# Editing an antibody Fv against a DsbE family protein

The target is a DsbE family thiol:disulfide interchange protein from Aeromonas, possibly a single domain of it: LKGVPFVLNVWASWCPNCRAEHPLLAELAGTVPLYGLNYRDKGEAARAWLELAGNPYRAVLADPDGRLALELGVYGTPETYLFDADGTLLTRHTGELTKEVWQRQFAPLLA

The starting binder is an antibody Fv with heavy and light variable domains: VH: QVQLQQSGPELVRPGASVKMSCKASGYRFTKDYMHWVKQRPGQALEWIGMIDPLNDEITLNQKFRGKATLNVDKSSNTAYMQLSSLTSEDSAVYYCARLTLEEAYWGQGTTLTVSS VL: DIQMTQSPASLSASVGETVTITCRASENIYELLTWYQQKQGKSPQLLVYNADYLAEGVPSRFSGSGSGTQFSLKINSLQPEDFGGYFCQHHGNFPPTFGGGTKLEVK

Residues are numbered sequentially along each chain, without an antibody numbering scheme. All structures and outcomes here are computed, not measured, and real binding may differ.

In the starting model, heavy CDR-H3 lies along the target loop from Gly73 to Gly76, and both chains gather around target Tyr75. Heavy CDR-H1 and CDR-H2 meet the target strand that carries Thr91, Arg92 and Thr94, while the light chain reaches target Trp14, Pro16, Tyr39 and Arg40. Each mutant is compared with the incumbent, the best design up to that point.

## 1. Heavy T100F

Heavy Thr100, in CDR-H3, rests against target Gly73. Replacing it with phenylalanine gives a large predicted loss. The model cannot place the mutant with confidence, so its contacts are unknown. A plausible reading is that a position so close to the target backbone has little room for a ring.

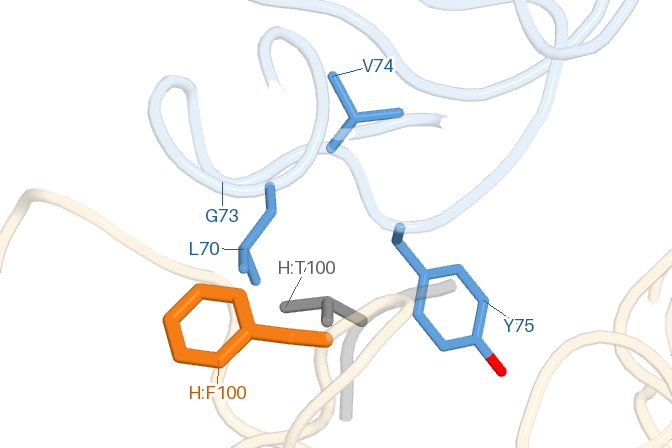
Heavy T100F beside target Leu70, Gly73, Val74 and Tyr75, with the old side chain in gray, the new one in orange and the target in blue. Only one of the repeated predictions is pictured each time, with dashes for its possible hydrogen bonds; a bond that most other predictions lack is treated as absent in the text.

## 2. Heavy K31Y

Heavy Lys31, in CDR-H1, lies against target Glu71 and hydrogen-bonds to its backbone, while its own backbone bonds to target Arg92. With tyrosine here, predicted affinity decreases. No reliable pose emerges, but tyrosine may be a poor substitute for a flexible, positive side chain beside an acidic residue.

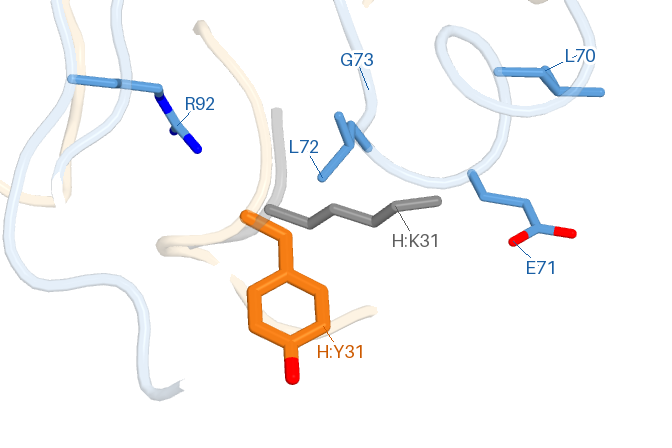
Heavy K31Y near target Leu70, Glu71, Leu72, Gly73 and Arg92.

## 3. Heavy K31T

This edit puts a small polar residue in place of the same lysine, the partner of target Glu71. The result is a predicted loss. Heavy Thr31 keeps the backbone bond to target Arg92 but no longer reaches Glu71. Both substitutions suggest that the length or charge of lysine is useful here.

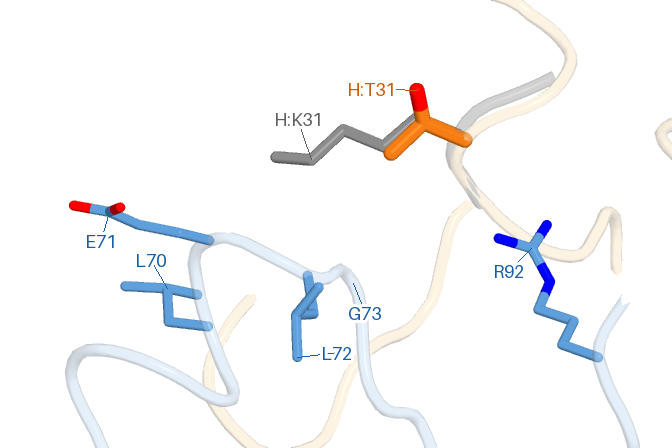
Heavy K31T near target Leu70, Glu71, Leu72, Gly73 and Arg92.

## 4. Heavy T100E

Heavy Thr100, the contact for target Gly73, becomes glutamate. Predicted affinity decreases. The new side chain only grazes target Leu70, Gly73 and Val74. Heavy Glu102 loses its hydrogen bond to target Tyr39, although heavy Glu57 now meets target Gln105. Like phenylalanine, glutamate may be too large for this spot, and it adds charge to an already acidic loop.

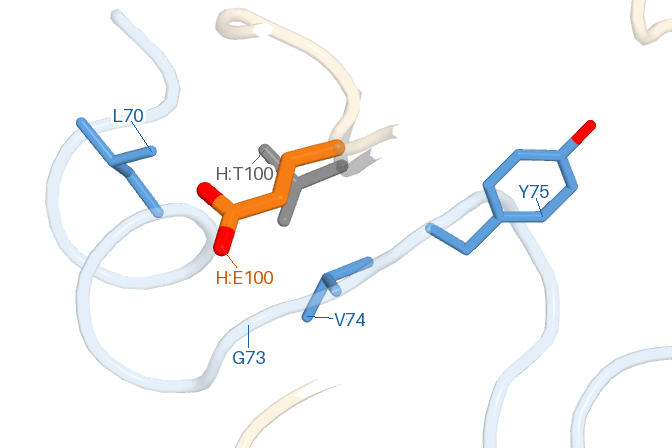
Heavy T100E beside target Leu70, Gly73, Val74 and Tyr75.

## 5. Heavy T100Y/E103V

Two CDR-H3 residues change together: heavy Thr100, against target Gly73, and heavy Glu103, against target Leu70. A large predicted loss follows, and the pose is too uncertain to interpret. Crowding at heavy position 100 would fit the earlier mutants, but the two edits cannot be separated here.

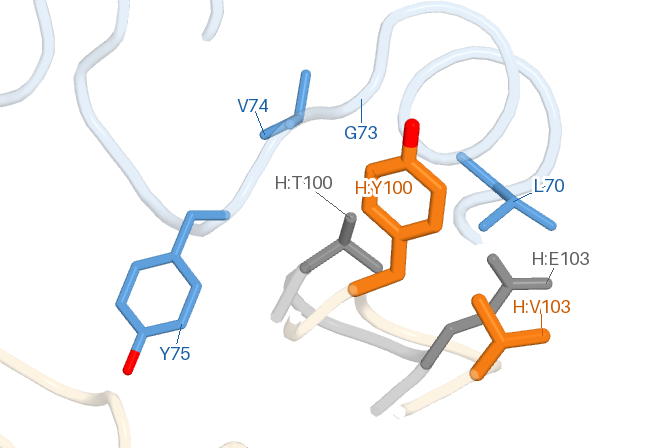
Heavy T100Y/E103V near target Leu70, Gly73, Val74 and Tyr75.

## 6. Light Y30A

Light Tyr30, in CDR-L1, lies against target Trp14 and Pro16. Trimming it to alanine brings a predicted gain, and this mutant becomes the incumbent.

Light Ala30 still touches target Trp14, and the interface shifts elsewhere. Heavy Tyr33 gains hydrogen bonds to target Glu79 and Arg92. Heavy Thr30 and Lys31 lose their bonds to target Arg92 and Glu71, respectively, and heavy Thr100 leaves target Gly73. Removing the ring may let the Fv settle differently, though this mixed exchange does not clearly explain the result.

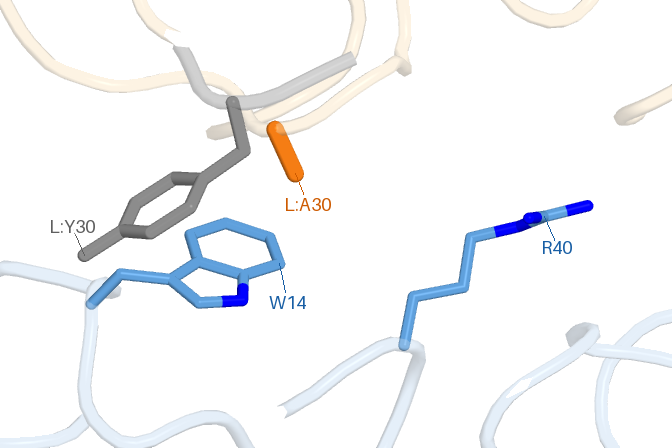
Light Y30A with target Trp14 and Arg40, the old binder laid onto the new pose.

## 7. Light G92A

Light Gly92, in CDR-L3, makes only glancing contact with target Trp14 and Thr77. Adding a methyl group leaves predicted affinity essentially unchanged, so the edit is not kept. Light Ala92 merely brushes target Asn17 and Thr77, and contacts elsewhere are both gained and lost. The methyl seems tolerated but too short to add much.

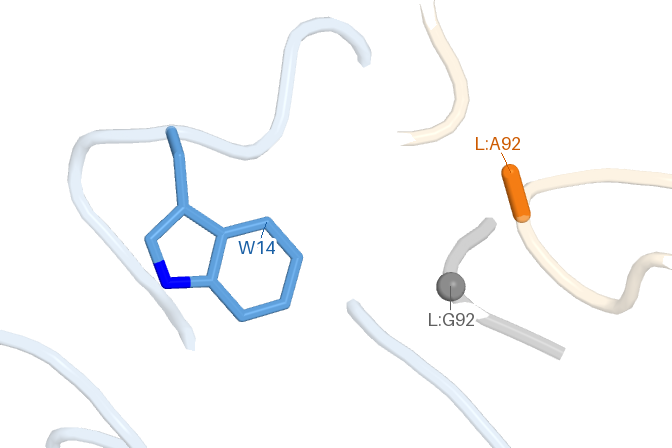
Light G92A near target Trp14.

## 8. Heavy E102K/light A30K

In the incumbent, heavy Glu102 forms a salt bridge with target Arg67 and touches target Leu70, while light Ala30 meets target Trp14. Changing both to lysine produces a large predicted loss.

The contacts with target Leu70 and Trp14 survive, but the salt bridge disappears, as do the hydrogen bonds from heavy Tyr33 to target Arg92 and from light Asn93 to target Asn17. Reversing a charge beside arginine is a likely cause, although the light chain edit may share responsibility.

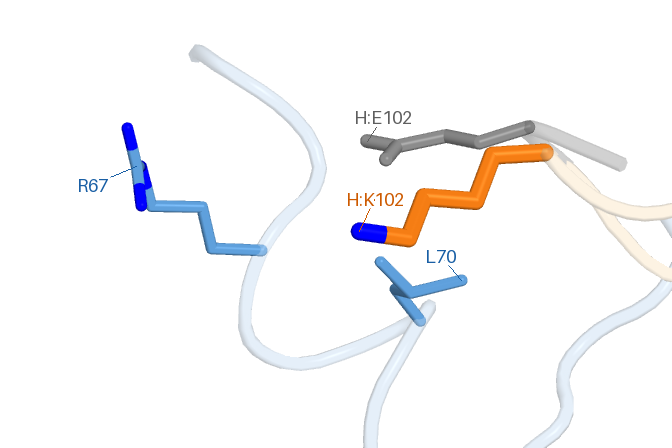
Heavy E102K with target Arg67 and Leu70.

## 9. Heavy D32H/E57Q

Heavy Asp32, in CDR-H1, sits at the fringe of target Gly73 and Arg92. Heavy Glu57, in CDR-H2, hydrogen-bonds to target His93 and the backbone of target Thr94. With histidine and glutamine in their places, predicted affinity increases, and both edits pass into the new incumbent.

Heavy His32 rests against target Gly73, while heavy Gln57 bonds to target Arg104 and lies along target Gln105. Heavy Thr30 and Lys31 recover their earlier bonds, and heavy Tyr33 trades target Glu79 and Arg92 for the backbone of target Thr94. Closer packing and a repositioned hydrogen bond may both help, but neither edit can be credited alone.

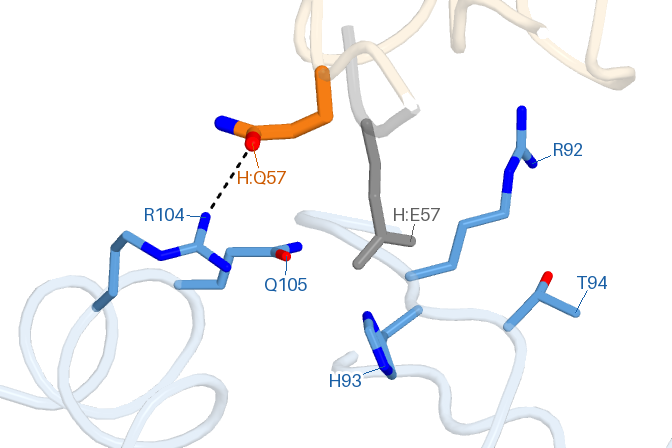
Heavy E57Q among target Arg92, His93, Thr94, Arg104 and Gln105.

## 10. Light Y53D

Light Tyr53, in CDR-L2, lies against target Arg40. Aspartate in its place gives a predicted loss. Despite its opposite charge, the short side chain finds no lasting partner, and Arg40 also loses its salt bridge with heavy Glu102 and its hydrogen bond with light Tyr49. The ring probably helps hold the arginine where those residues can reach it.

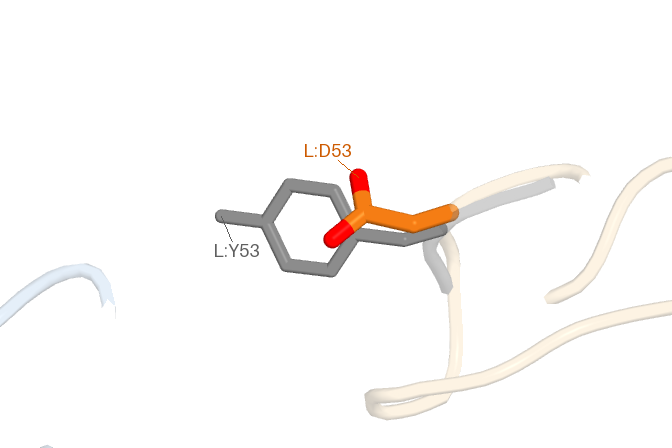
Light Y53D, with the old binder laid onto the new pose and no target residue close enough to be drawn.

## 11. Heavy T30G

Heavy Thr30 hydrogen-bonds to target Arg92 through its backbone. Removing the side chain makes no appreciable difference to predicted affinity, and the incumbent stands. Glycine makes the same bond, which probably explains the tolerance, although the distant bond from light Tyr49 to target Arg40 is lost.

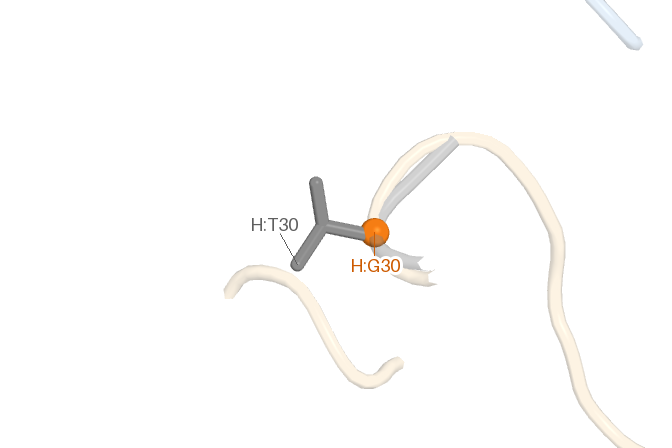
Heavy T30G, with no target residue close enough to be drawn.

## 12. Heavy N55S

Heavy Asn55, in CDR-H2, hydrogen-bonds to target Thr91. With serine, predicted affinity holds about level, and the edit is set aside. The shorter residue hardly reaches Thr91, and heavy Leu54 also loses touch with it. These particular contacts appear to contribute little.

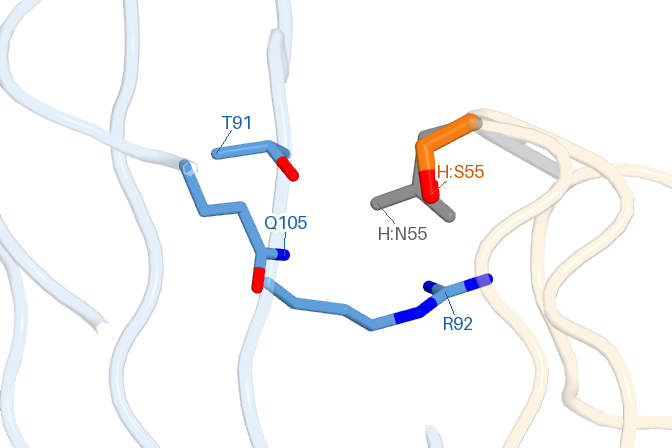
Heavy N55S near target Thr91, Arg92 and Gln105.

## 13. Light F94G

Light Phe94, in CDR-L3, covers target Tyr75 and Thr94. Predicted affinity decreases when it becomes glycine. The position loses its hold on the target, and heavy Tyr33 loses a hydrogen bond to target Thr94. A new bond from light His91 to the backbone of target Tyr75 apparently cannot make up for the missing aromatic surface.

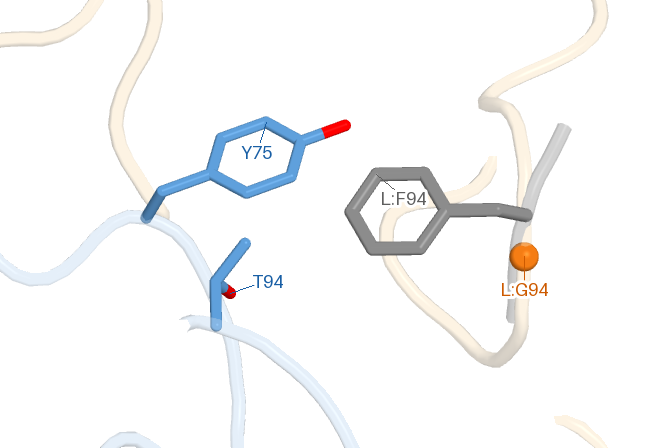
Light F94G beside target Tyr75 and Thr94.

## 14. Heavy D52G

Heavy Asp52, in CDR-H2, sits against target Arg92 and forms a salt bridge with it. The change to glycine is a predicted loss. The bridge vanishes, along with the contacts from heavy Thr30 to target Arg92, heavy Tyr33 to the backbone of target Thr94, and heavy Leu54 to target Thr91. The charge pair likely organizes this part of the interface.

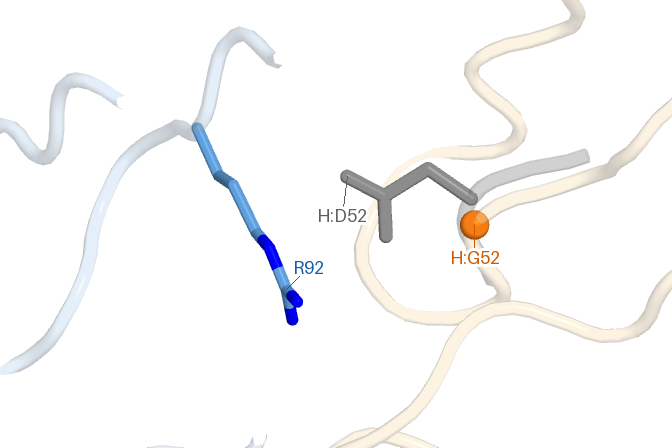
Heavy D52G beside target Arg92.

## 15. Heavy E103V

Heavy Glu103, which touches target Leu70, now changes to valine on its own. Predicted affinity decreases. Valine still meets Leu70, so the contacts do not explain the result. An effect on loop shape or local charge is possible.

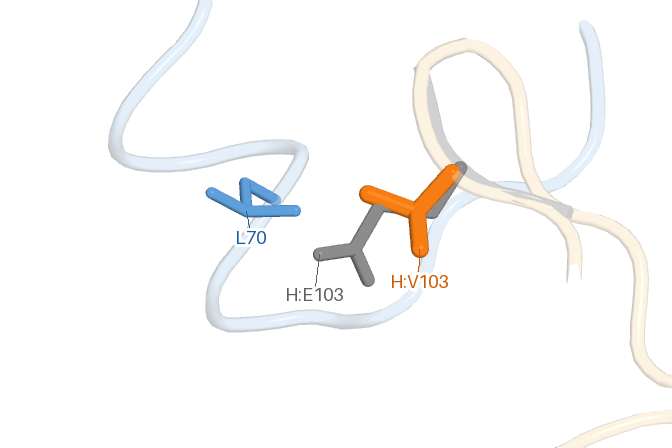
Heavy E103V beside target Leu70.

## 16. Heavy L54F

Heavy Leu54, in CDR-H2, fits against target Leu89, Thr91 and Arg92. Enlarging it to phenylalanine leads to a predicted loss. The ring keeps Leu89 and Thr91 but exchanges Arg92 for target Leu90, and heavy Tyr33 loses its bond to the backbone of target Thr94. The extra bulk may nudge the heavy chain out of its fit along the strand.

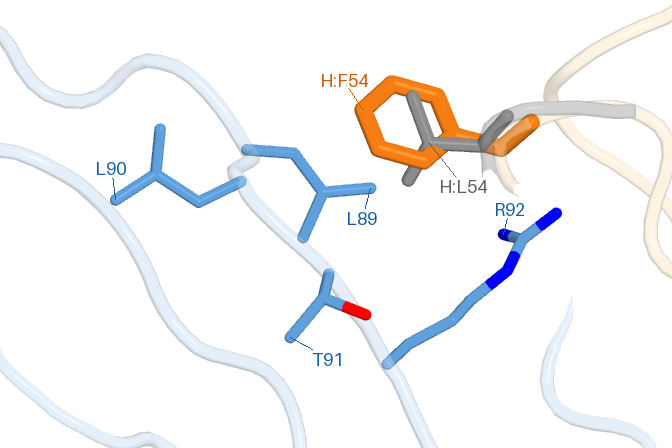
Heavy L54F against target Leu89, Leu90, Thr91 and Arg92.

## 17. Light Y49W/P96Y

Light Tyr49, a framework residue, hydrogen-bonds to target Arg40, and light Pro96, in CDR-L3, just brushes target Tyr75. Replacing them with tryptophan and tyrosine causes a large predicted loss.

Light Trp49 makes no persistent contact. Light Tyr96 does reach target Tyr75, but heavy Tyr33 loses it. Heavy Lys31 and His32 also lose contacts with target Glu71 and Gly73, while CDR-H2 gains others along the target strand. The new tyrosine may crowd an occupied site, though either edit could be responsible.

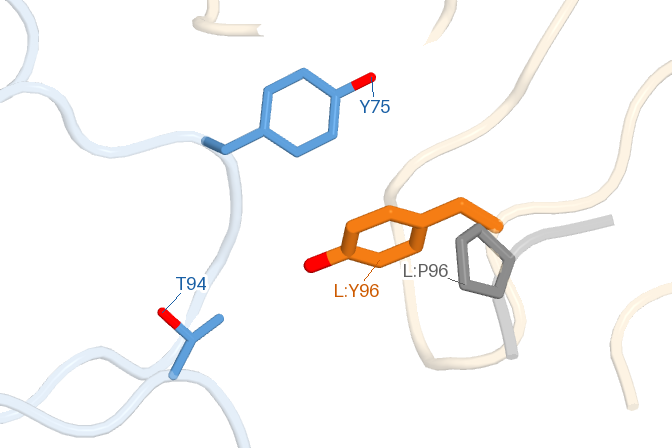
Light P96Y beside target Tyr75 and Thr94.

## 18. Light G92Y

In the incumbent, light Gly92 hydrogen-bonds through its backbone to target Asn17. Tyrosine here yields a predicted gain, and the edit is kept. The backbone bond remains, and the ring now lies against target Pro16. Aromatic rings pair well with proline, and this one probably reaches a surface that alanine was too short to use.

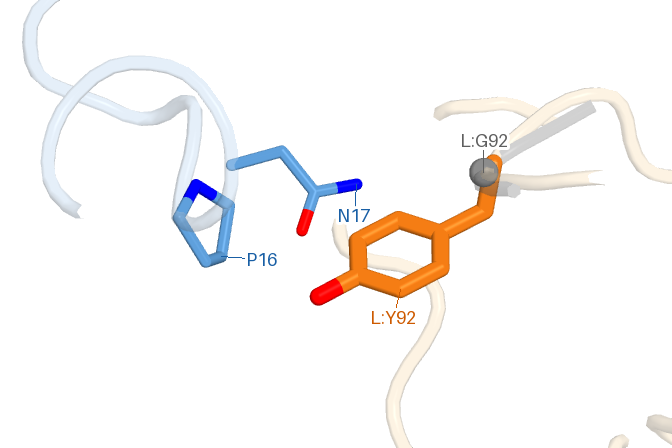
Light G92Y with target Pro16 and Asn17.

## The final design

The best design overall combines heavy D32H/E57Q with light Y30A/G92Y. It shows a large predicted gain over the start, and its interface is modelled with confidence.

Its sequences are: VH: QVQLQQSGPELVRPGASVKMSCKASGYRFTKHYMHWVKQRPGQALEWIGMIDPLNDQITLNQKFRGKATLNVDKSSNTAYMQLSSLTSEDSAVYYCARLTLEEAYWGQGTTLTVSS VL: DIQMTQSPASLSASVGETVTITCRASENIAELLTWYQQKQGKSPQLLVYNADYLAEGVPSRFSGSGSGTQFSLKINSLQPEDFGGYFCQHHYNFPPTFGGGTKLEVK

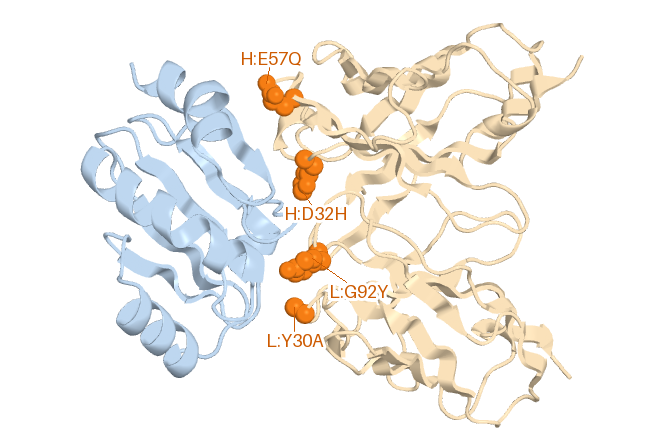
The final complex, with the target in pale blue, the binder in pale orange and the side chains that differ from the start as orange spheres.

## What this target wants from a binder

The predictions favor a close fit around target Tyr75, provided by heavy Tyr33, His35, Leu99 and Leu101 together with light Phe94. Of these, only Phe94 is edited, and its ring appears to matter. Beside target Gly73, the compact heavy Thr100 is preferred to aromatic or acidic replacements.

The target's arginines call for well-placed partners. Arg92 favors aspartate at heavy 52, with backbone bonds from heavy 30 and 31. Arg40 favors an aromatic ring at light 53, alongside heavy Glu102 and light Tyr49. The models also prefer lysine at heavy 31, leucine at heavy 54 and glutamate at heavy 103, with heavy His32 and Gln57 supported as a pair. Near target Trp14 and Pro16, they favor a small residue at light 30 and tyrosine at light 92. Heavy 30 and 55 tolerate smaller side chains.

The changes to avoid, by these predictions, are adding bulk where the fit is already close, stripping the rings that cover target Tyr75 and Arg40, and removing the acidic partners of the target's arginines.